# Mutations in a minibinder against a bacterial SDR family oxidoreductase

The binder covers an exposed β-strand and a neighbouring helix on a bacterial SDR family NAD(P)-dependent oxidoreductase, possibly one domain of the full protein. Every structure and binding outcome here is computed, with nothing measured in the laboratory.

Target sequence: MNTSSTMNKPLAGKKALVTGGARGIGAAIVKRLAEDGASVAFTYVSAQSKAEELVQEVKSAGGHALAIRADSADAGAVKGAVEEAIQAFGGIDILVNNAGIAGLKPYDQYTLEEFRSNGGG

Starting minibinder, 67 residues: QKYRDFVVRLPGGQPIALAALEDVEDATVYQYYDPDTDILYVDFRYRDEDGEPRVVNVEINLKRLLQ

Folding the sequences together gives this model.
Amino acid sequence: MNTSSTMNKPLAGKKALVTGGARGIGAAIVKRLAEDGASVAFTYVSAQSKAEELVQEVKSAGGHALAIRADSADAGAVKGAVEEAIQAFGGIDILVNNAGIAGLKPYDQYTLEEFRSNGGG
Amino acid sequence: QKYRDFVVRLPGGQPIALAALEDVEDATVYQYYDPDTDILYVDFRYRDEDGEPRVVNVEINLKRLLQ
């Protein structure tokens, strides 16, 4: 059964932030969330042309994306990007932290707490 | 070419597809739900085209999302 049309925009009205969203899997995530109706902010460090291309690509497909320059390794910059996205969208429902290798360990509780503290604002 | 949808499974709800990726291998998903905060944590792990391990951490506020 092909059920791809059960909802027009399943994330309509929802707001997302994607760190490291100008290339690779981050850009694919930005496009998919926007395709599903979310307003999507994403960060990039140095690839301004790719970030601008992505915003236009999303806009051309009928979506909404916002590019924010921020070094994802800098907690202050990440906090600023969250605040900018909240200011633009009125909130954040989905946070995607794509900006780096999380290390060799399984995801654990102390990592969740550190991430939550930095992203929770 | 190989495609992988990174899909988040919501409690009792429709899945959220995050991405379609080409040429990824060894994709694994971890989920952890915190009932005190109503936040769903999702950890997508895969190897990129150079064989390097990568992870994407997703944090979803279910109270806001399912509203």
């Amino acid at each position: 059964m092909n059920t791809s049309s059960t909802m027009n925009k399943p994330l309509a009205g929802k707001k997302a932030l994607v760190t490291g969203g100008a290339r690779g899997i981050g850009a694919a995530i930005v496009k998919r969330l926007a395709e599903d109706g979310a307003s999507v902010a994403f960060t990039y460090v140095s690839a301004q042309s790719k970030a601008e291309e992505l915003v236009q690509e999303v806009k051309s497909a009928g979506g909404h994306a916002l590019a924010i320059r921020a070094d994802s390794a800098d907690a202050g910059a990440v906090k600023g990007a969250v605040e900018e996205a909240i200011q633009a969208f009125g909130g954040i429902d989905i946070l995607v932290n794509n900006a780096g290798i999380a290390g060799l360990k399984p995801y654990d509780q102390y990592t969740l707490e550190e991430f939550r503290s930095n992203g929770g604002g | 070419q190989k495609y992988r949808d990174f899909v988040v499974r919501l409690p009792g709800g429709q899945p959220i597809a995050l991405a379609a990726l080409e040429d990824v291998e060894d994709a694994t998903v971890y989920q952890y739900y915190d009932p005190d905060t109503d936040i769903l944590y999702v950890d997508f792990r895969y190897r990129d085209e150079d064989g390097e391990p990568r992870v994407v951490n997703v944090e979803i506020n279910l109270k806001r999302l399912l509203q």

The binder's fifth strand pairs with target Asp93, Leu95 and Asn97 through backbone hydrogen bonds. Its second strand lies against the target helix carrying Ala28, Ile29 and Leu33, and its own helix reaches target Lys14. Each mutant is compared with the template, the best design so far, which is initially the starting sequence.

## L21F

In the L21F mutant, the predicted interaction with the target is preserved. Binder Leu21, in a loop, packs against target Ile25, and phenylalanine does the same, while binder Tyr32 gains contact with target Tyr110. Either hydrophobic side chain seems to serve, and the template stays.

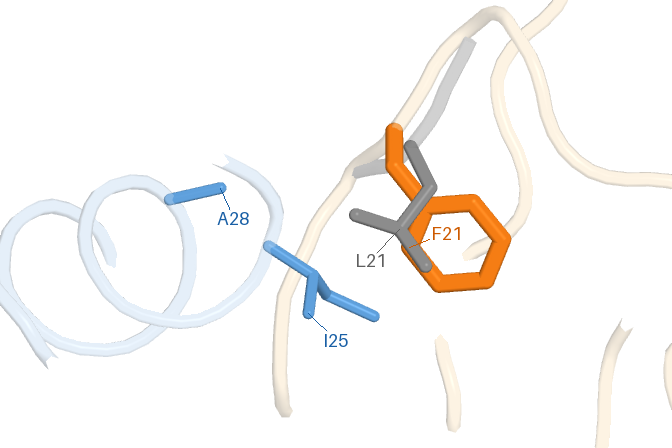
L21F beside target Ile25 and Ala28, with the old side chain gray, the new one orange and target residues blue. Each close-up shows one of several predicted models, with close polar atoms joined by dashes; the text goes by what most predictions agree on, which may be fewer bonds.

## A19I + N57Q + R64Q

With A19I + N57Q + R64Q, the binder is expected to bind much less readily. No reliable pose emerges. In the template, binder Ala19 fits against target Ala28 and Ile29, binder Asn57 pairs with target Asn97, and binder Arg64 forms a salt bridge with target Asp93. Crowding at 19 and lost charge at 64 are plausible causes, but cannot be separated.

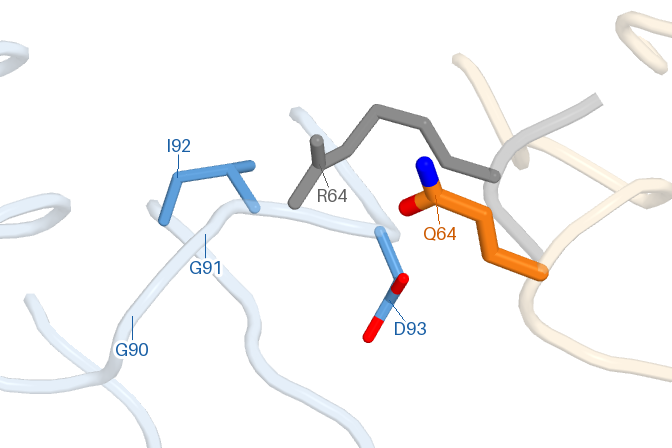
R64Q near target Gly91, Ile92 and Asp93.

## V56H

For the V56H mutant, predicted binding deteriorates sharply. Binder Val56, on the pairing strand, rests against target Asn98, whereas the mutant cannot be docked with confidence. Histidine is larger, more polar and less suited to a β-strand, so this site probably needs a compact hydrophobic residue.

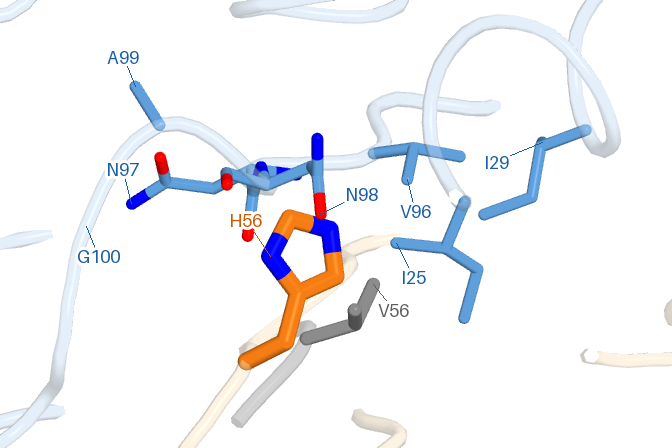
V56H laid onto the earlier pose, among target Ile25, Ile29, Val96 and Asn98.

## I16V + N57H + E59R

In the I16V + N57H + E59R mutant, the modelled interaction is weakened. Binder Val16 still touches target Leu11, and both fifth-strand positions keep their backbone hydrogen bonds. Binder Arg59 trades packing on target Leu95 for Leu112 and Phe115, and forms a salt bridge with target Asp108. These new contacts bring no net benefit, and the responsible mutation is unclear.

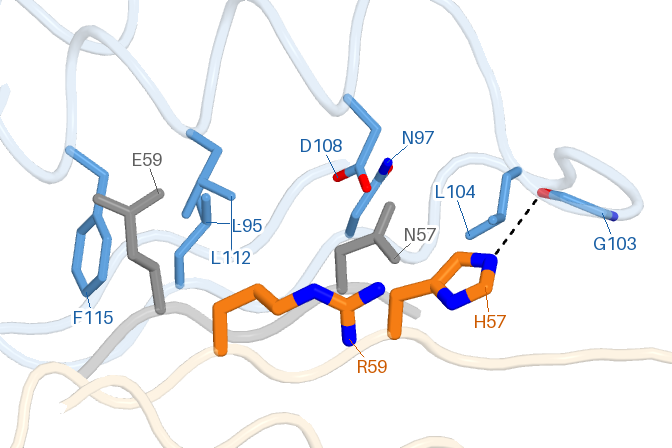
E59R and N57H near target Leu95, Asn97, Asp108 and Phe115.

## R54L

With R54L, the binder is predicted to bind as before. Binder Arg54, early in the fifth strand, packs against target Ile101, while leucine makes no lasting contact. That contact therefore looks dispensable, and the template is unchanged.

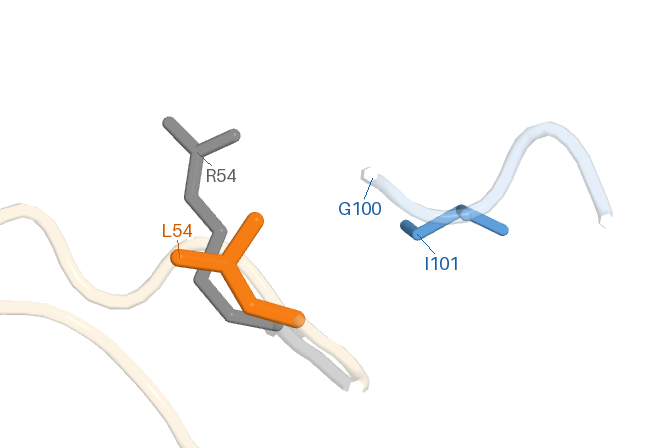
R54L beside target Gly100 and Ile101.

## Y41M + P53A + R64Y

For the Y41M + P53A + R64Y mutant, computed binding deteriorates. The binder shifts, losing Tyr41's packing on target Tyr107 and Pro53's faint contact with target Ile101. Binder Tyr64 only grazes target Lys14 and Asp93, where arginine makes a hydrogen bond and a salt bridge. Losing these may matter, though the mutation is not tested alone.

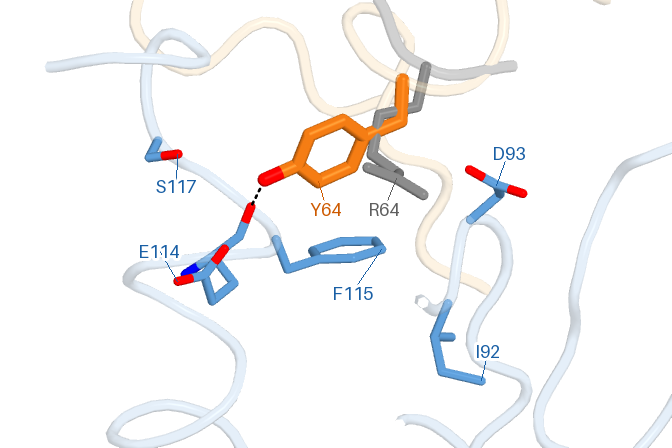
R64Y near target Ile92, Asp93 and Phe115, with the old binder laid onto the new pose.

## Y32H

In the Y32H mutant, the interaction is predicted to be preserved. Neither residue at this third-strand position holds a steady target contact. Elsewhere, binder Glu59 gains a salt bridge with target Arg116 and binder Asn61 engages target Phe115, without displacing the template.

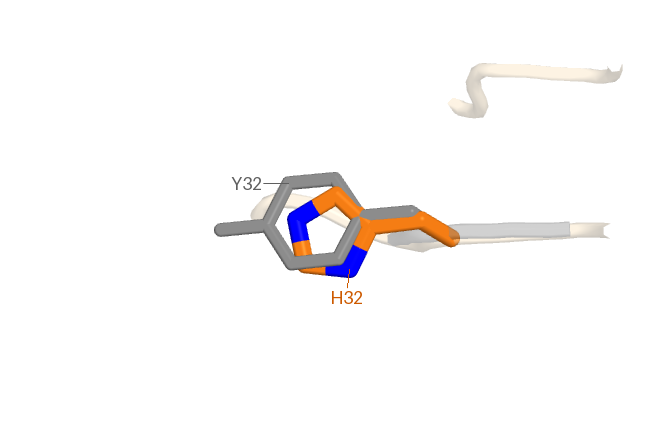
Y32H with the old binder laid onto the new pose and no target residue close enough to draw.

## A17V + L18M + E59Q

With A17V + L18M + E59Q, the binder is expected to bind more readily. On the second strand, Val17 packs against target Arg32, which alanine only brushes, and Met18 reaches target Ile29 as well as Leu33. Binder Gln59 keeps its contacts with target Leu95 and adds a hydrogen bond to the backbone of target Leu104, something its amide can donate and a carboxylate cannot.

The pose shifts, and binder Phe44 meets target Ile25. Fuller packing and the added bond could both contribute. All three mutations are carried forward as the new template.

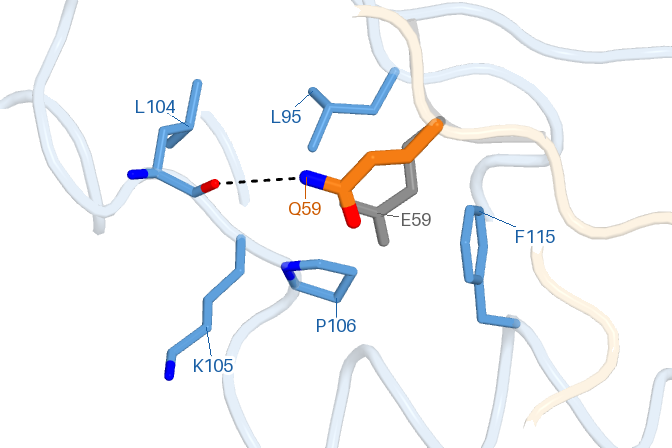
E59Q near target Leu95, Leu104 and Phe115, with the old binder laid onto the new pose.

## Q67E

For the Q67E mutant, binding probably persists unchanged. The binder's terminal Gln67 just grazes target Lys14, and glutamate forms no stable contact despite its complementary charge. The chain end may be too mobile to hold a salt bridge, and Gln67 stays.

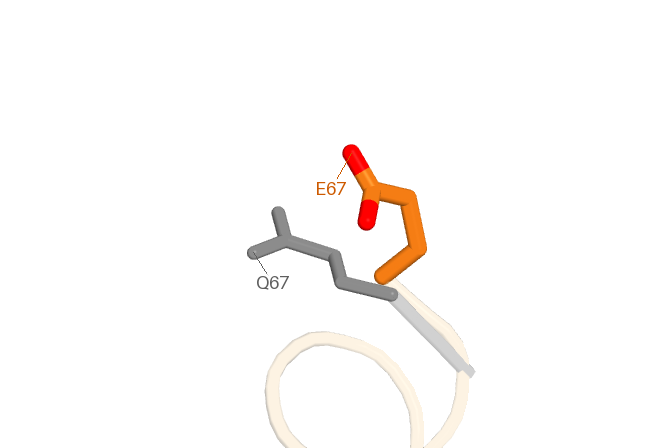
Q67E with the old binder laid onto the new pose and no target residue within drawing range.

## M18R

In the M18R mutant, the predicted interaction is greatly weakened. Binder Arg18 leaves the hydrophobic patch of target Ile29 and Leu33, forming a salt bridge with target Asp36 but lying near the like-charged Arg32. The pose moves, and binder Val17, Phe44 and Val56 lose packing contacts. A salt bridge is apparently a poor substitute for covering this patch.

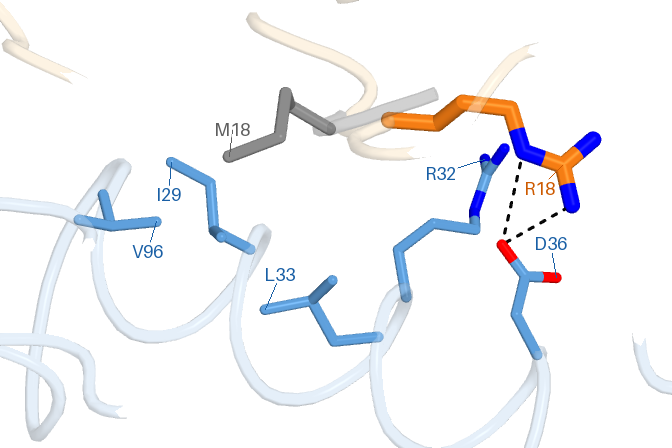
M18R among target Ile29, Arg32, Leu33 and Asp36.

## T37N + V56I + L65A

With T37N + V56I + L65A, the binder is predicted to bind far less readily. Loop position 37 makes no steady contact either way. Binder Ile56 adds target Ile29 to valine's contacts with Ile25 and Asn98. In the binder's helix, Ala65 touches target Asp93 but loses leucine's packing on Lys14 and Ile94. The pose shifts and binder Phe44 leaves target Ile25. Extra bulk at 56 or lost bulk at 65 could be responsible.

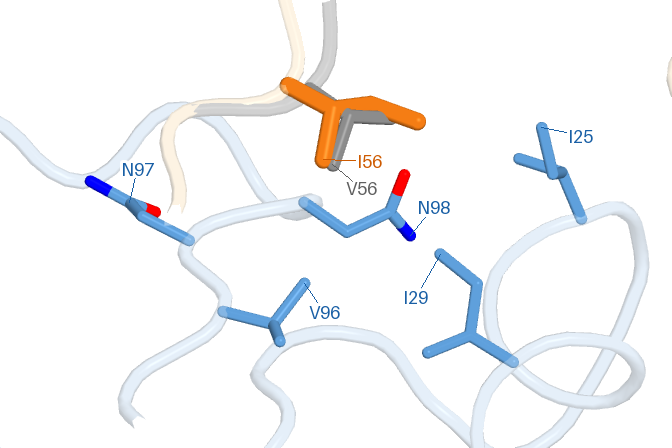
V56I near target Ile25, Ile29 and Asn98.

## D36F + V58I + L65A

For the D36F + V58I + L65A mutant, modelled binding deteriorates severely. Binder loop position 36 stays off the target, and binder Ile58 packs on target Val96 as valine does. The pose shifts, and binder Ala65 keeps its backbone hydrogen bond to target Lys14 but loses the packing on Lys14 and Ile94. Two large setbacks sharing L65A suggest that leucine anchors this end, although neither isolates it.

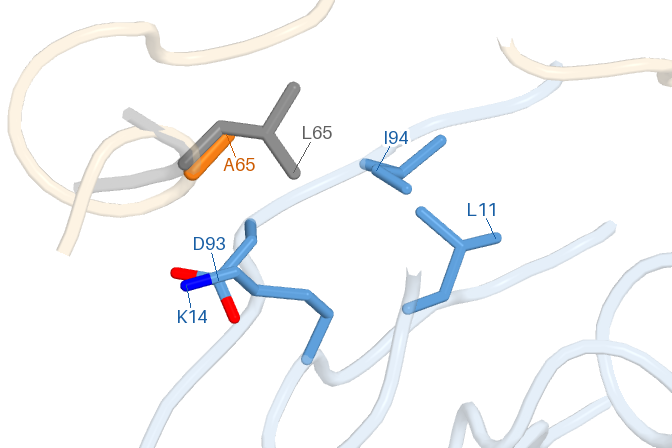
L65A near target Leu11, Lys14 and Ile94.

## G12N

In the G12N mutant, the computed interaction is strengthened. Neither glycine nor asparagine in this binder loop makes a lasting target contact, so the contacts do not explain the gain. An effect on the loop's shape is possible. G12N joins the template.

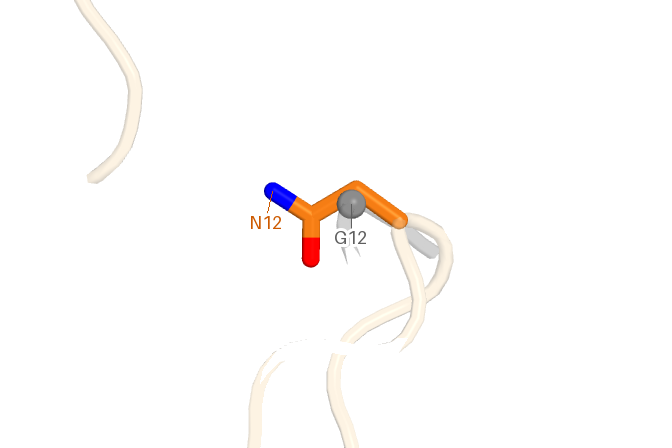
G12N, with no target residue near enough to draw.

## A20E

With A20E, the binder is expected to bind as before. Binder Ala20, on the second strand, has no steady contact, while glutamate forms a salt bridge with target Arg32. Competition from water may offset its value, and the template keeps alanine.

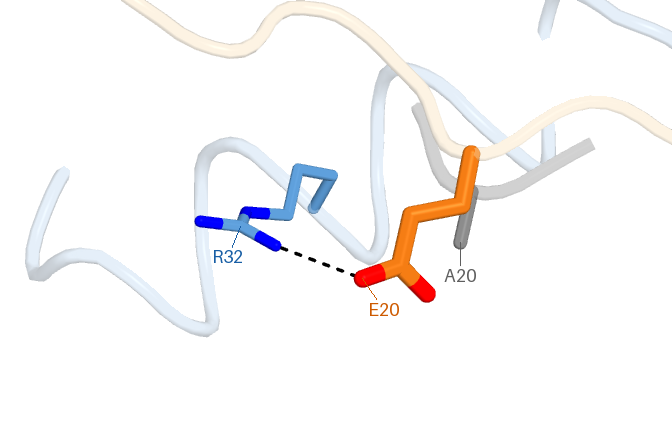
A20E beside target Arg32.

## Y30L + Y41V + Q59W

For the Y30L + Y41V + Q59W mutant, predicted binding persists unchanged. Binder position 30 remains out of contact, while binder Val41 gains target Leu112. Binder Trp59 keeps its contacts with target Leu95 and Phe115 and spreads over Tyr107, Tyr110, Thr111 and Leu112, but loses the hydrogen bond to Leu104. The broader interface brings no clear advantage, so the template stays.

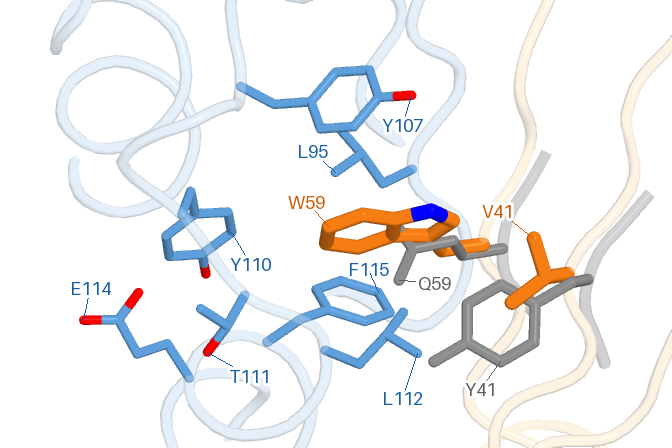
Q59W and Y41V near target Leu95, Tyr107, Leu112 and Phe115.

## F6Y

In the F6Y mutant, the interaction is predicted to be weakened. Binder Phe6, on the first strand, packs against target Ile29. Tyrosine loses this contact, and binder Phe44 loses target Ile25. The added hydroxyl probably fits poorly in this nonpolar cluster.

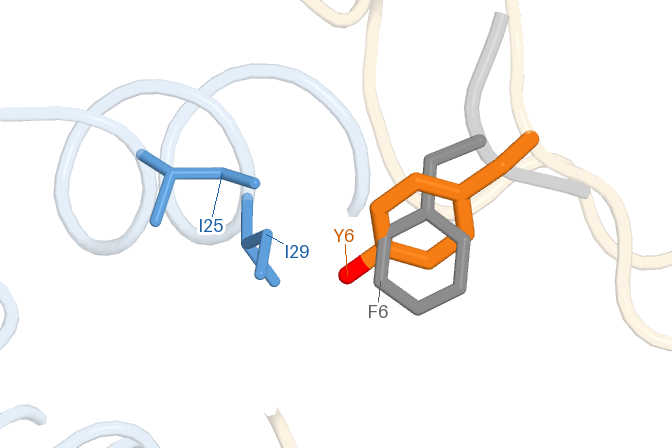
F6Y beside target Ile25 and Ile29.

## Y30N + Y46L + N57V

With Y30N + Y46L + N57V, the binder is expected to bind less readily. Binder position 30 still makes no contact, Leu46 on the fourth strand keeps tyrosine's contact with target Ile25, and binder Val57 keeps the backbone bond to target Asn97. However, binder Phe44 and Val56 both lose Ile25. Looser packing there may explain the decline, with no single mutation identifiable as the cause.

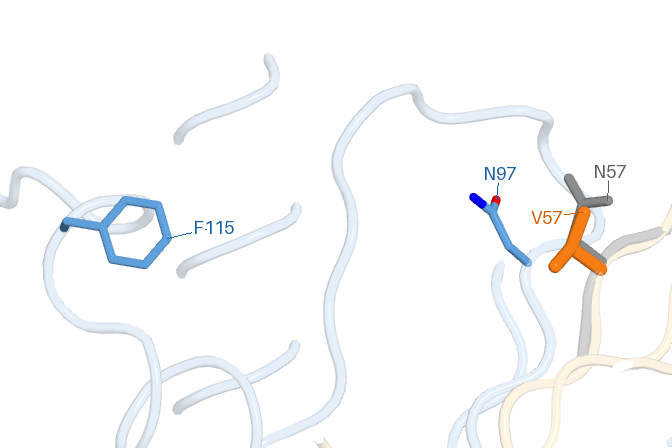
N57V near target Asn97 and Phe115.

## Y30T

For the Y30T mutant, binding probably persists unchanged. Neither tyrosine nor threonine at this third-strand position engages the target steadily, which fits a tolerant site. The template retains tyrosine.

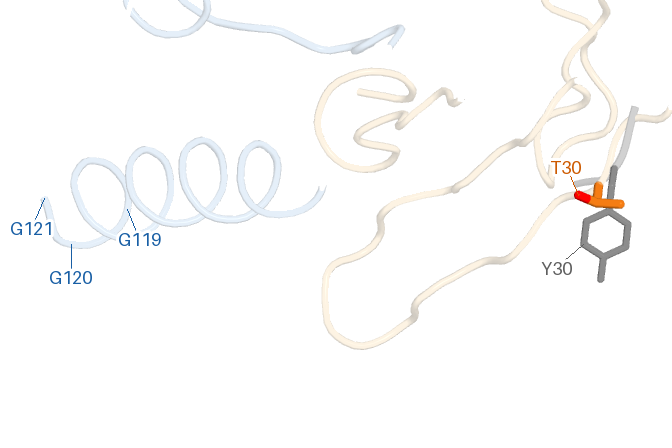
Y30T near target Gly119, Gly120 and Gly121.

## F6Q + V17G + I60H

In the F6Q + V17G + I60H mutant, the modelled interaction is drastically weakened. No dependable pose is found. The template's Phe6, Val17 and Ile60 pack against target Ile29, Arg32 and Ile94, respectively. Two become polar and one loses its side chain, which could undermine both the interface and the binder's sheet.

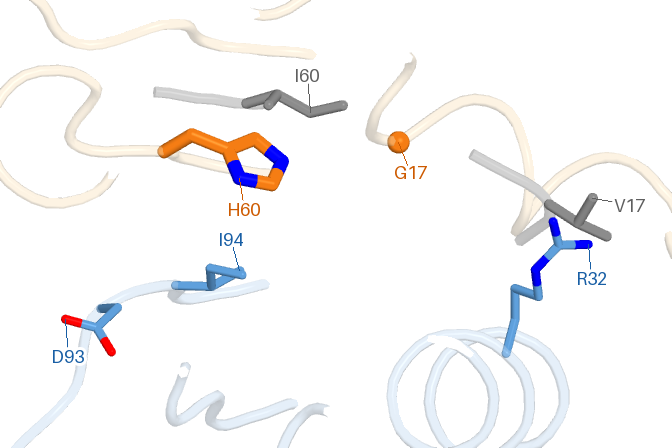
I60H and V17G near target Arg32, Asp93 and Ile94.

## The final design

The best design carries G12N + A17V + L18M + E59Q. It has a confidently modelled interface and is predicted to bind far better than the start.

Final sequence: QKYRDFVVRLPNGQPIVMAALEDVEDATVYQYYDPDTDILYVDFRYRDEDGEPRVVNVQINLKRLLQ

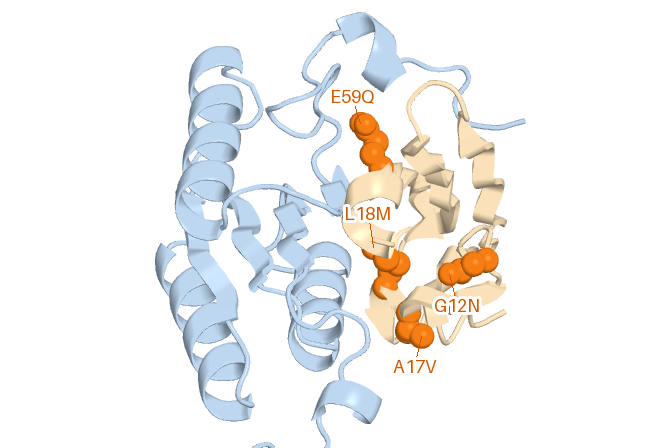
The final complex, with the target pale blue, the binder pale orange and side chains that differ from the start as orange spheres.

## What this target wants

The predictions favor a binder strand whose positions 57, 59 and 61 pair with target Asn97, Leu95 and Asp93, with aliphatic side chains at 56, 58 and 60. Valine suits 56, and glutamine at 59 adds a hydrogen bond to target Leu104.

They also favor nonpolar cover for the target helix: binder Phe6, Met18 and Ala19 around Ile29 and Leu33, Val17 against Arg32, and binder Leu21, Phe44 and Tyr46 around Ile25. At the other end, binder Arg64 pairs with target Asp93 and binder Leu65 covers target Lys14 and Ile94, though evidence for these two comes only from combined mutations. Asparagine is favored at binder position 12 for reasons unknown.

The changes to avoid are arginine at binder position 18, histidine at 56, tyrosine at 6 and probably alanine at 65. Binder positions 20, 30, 32, 54 and 67 look tolerant, and no mutant that adds a salt bridge improves predicted binding.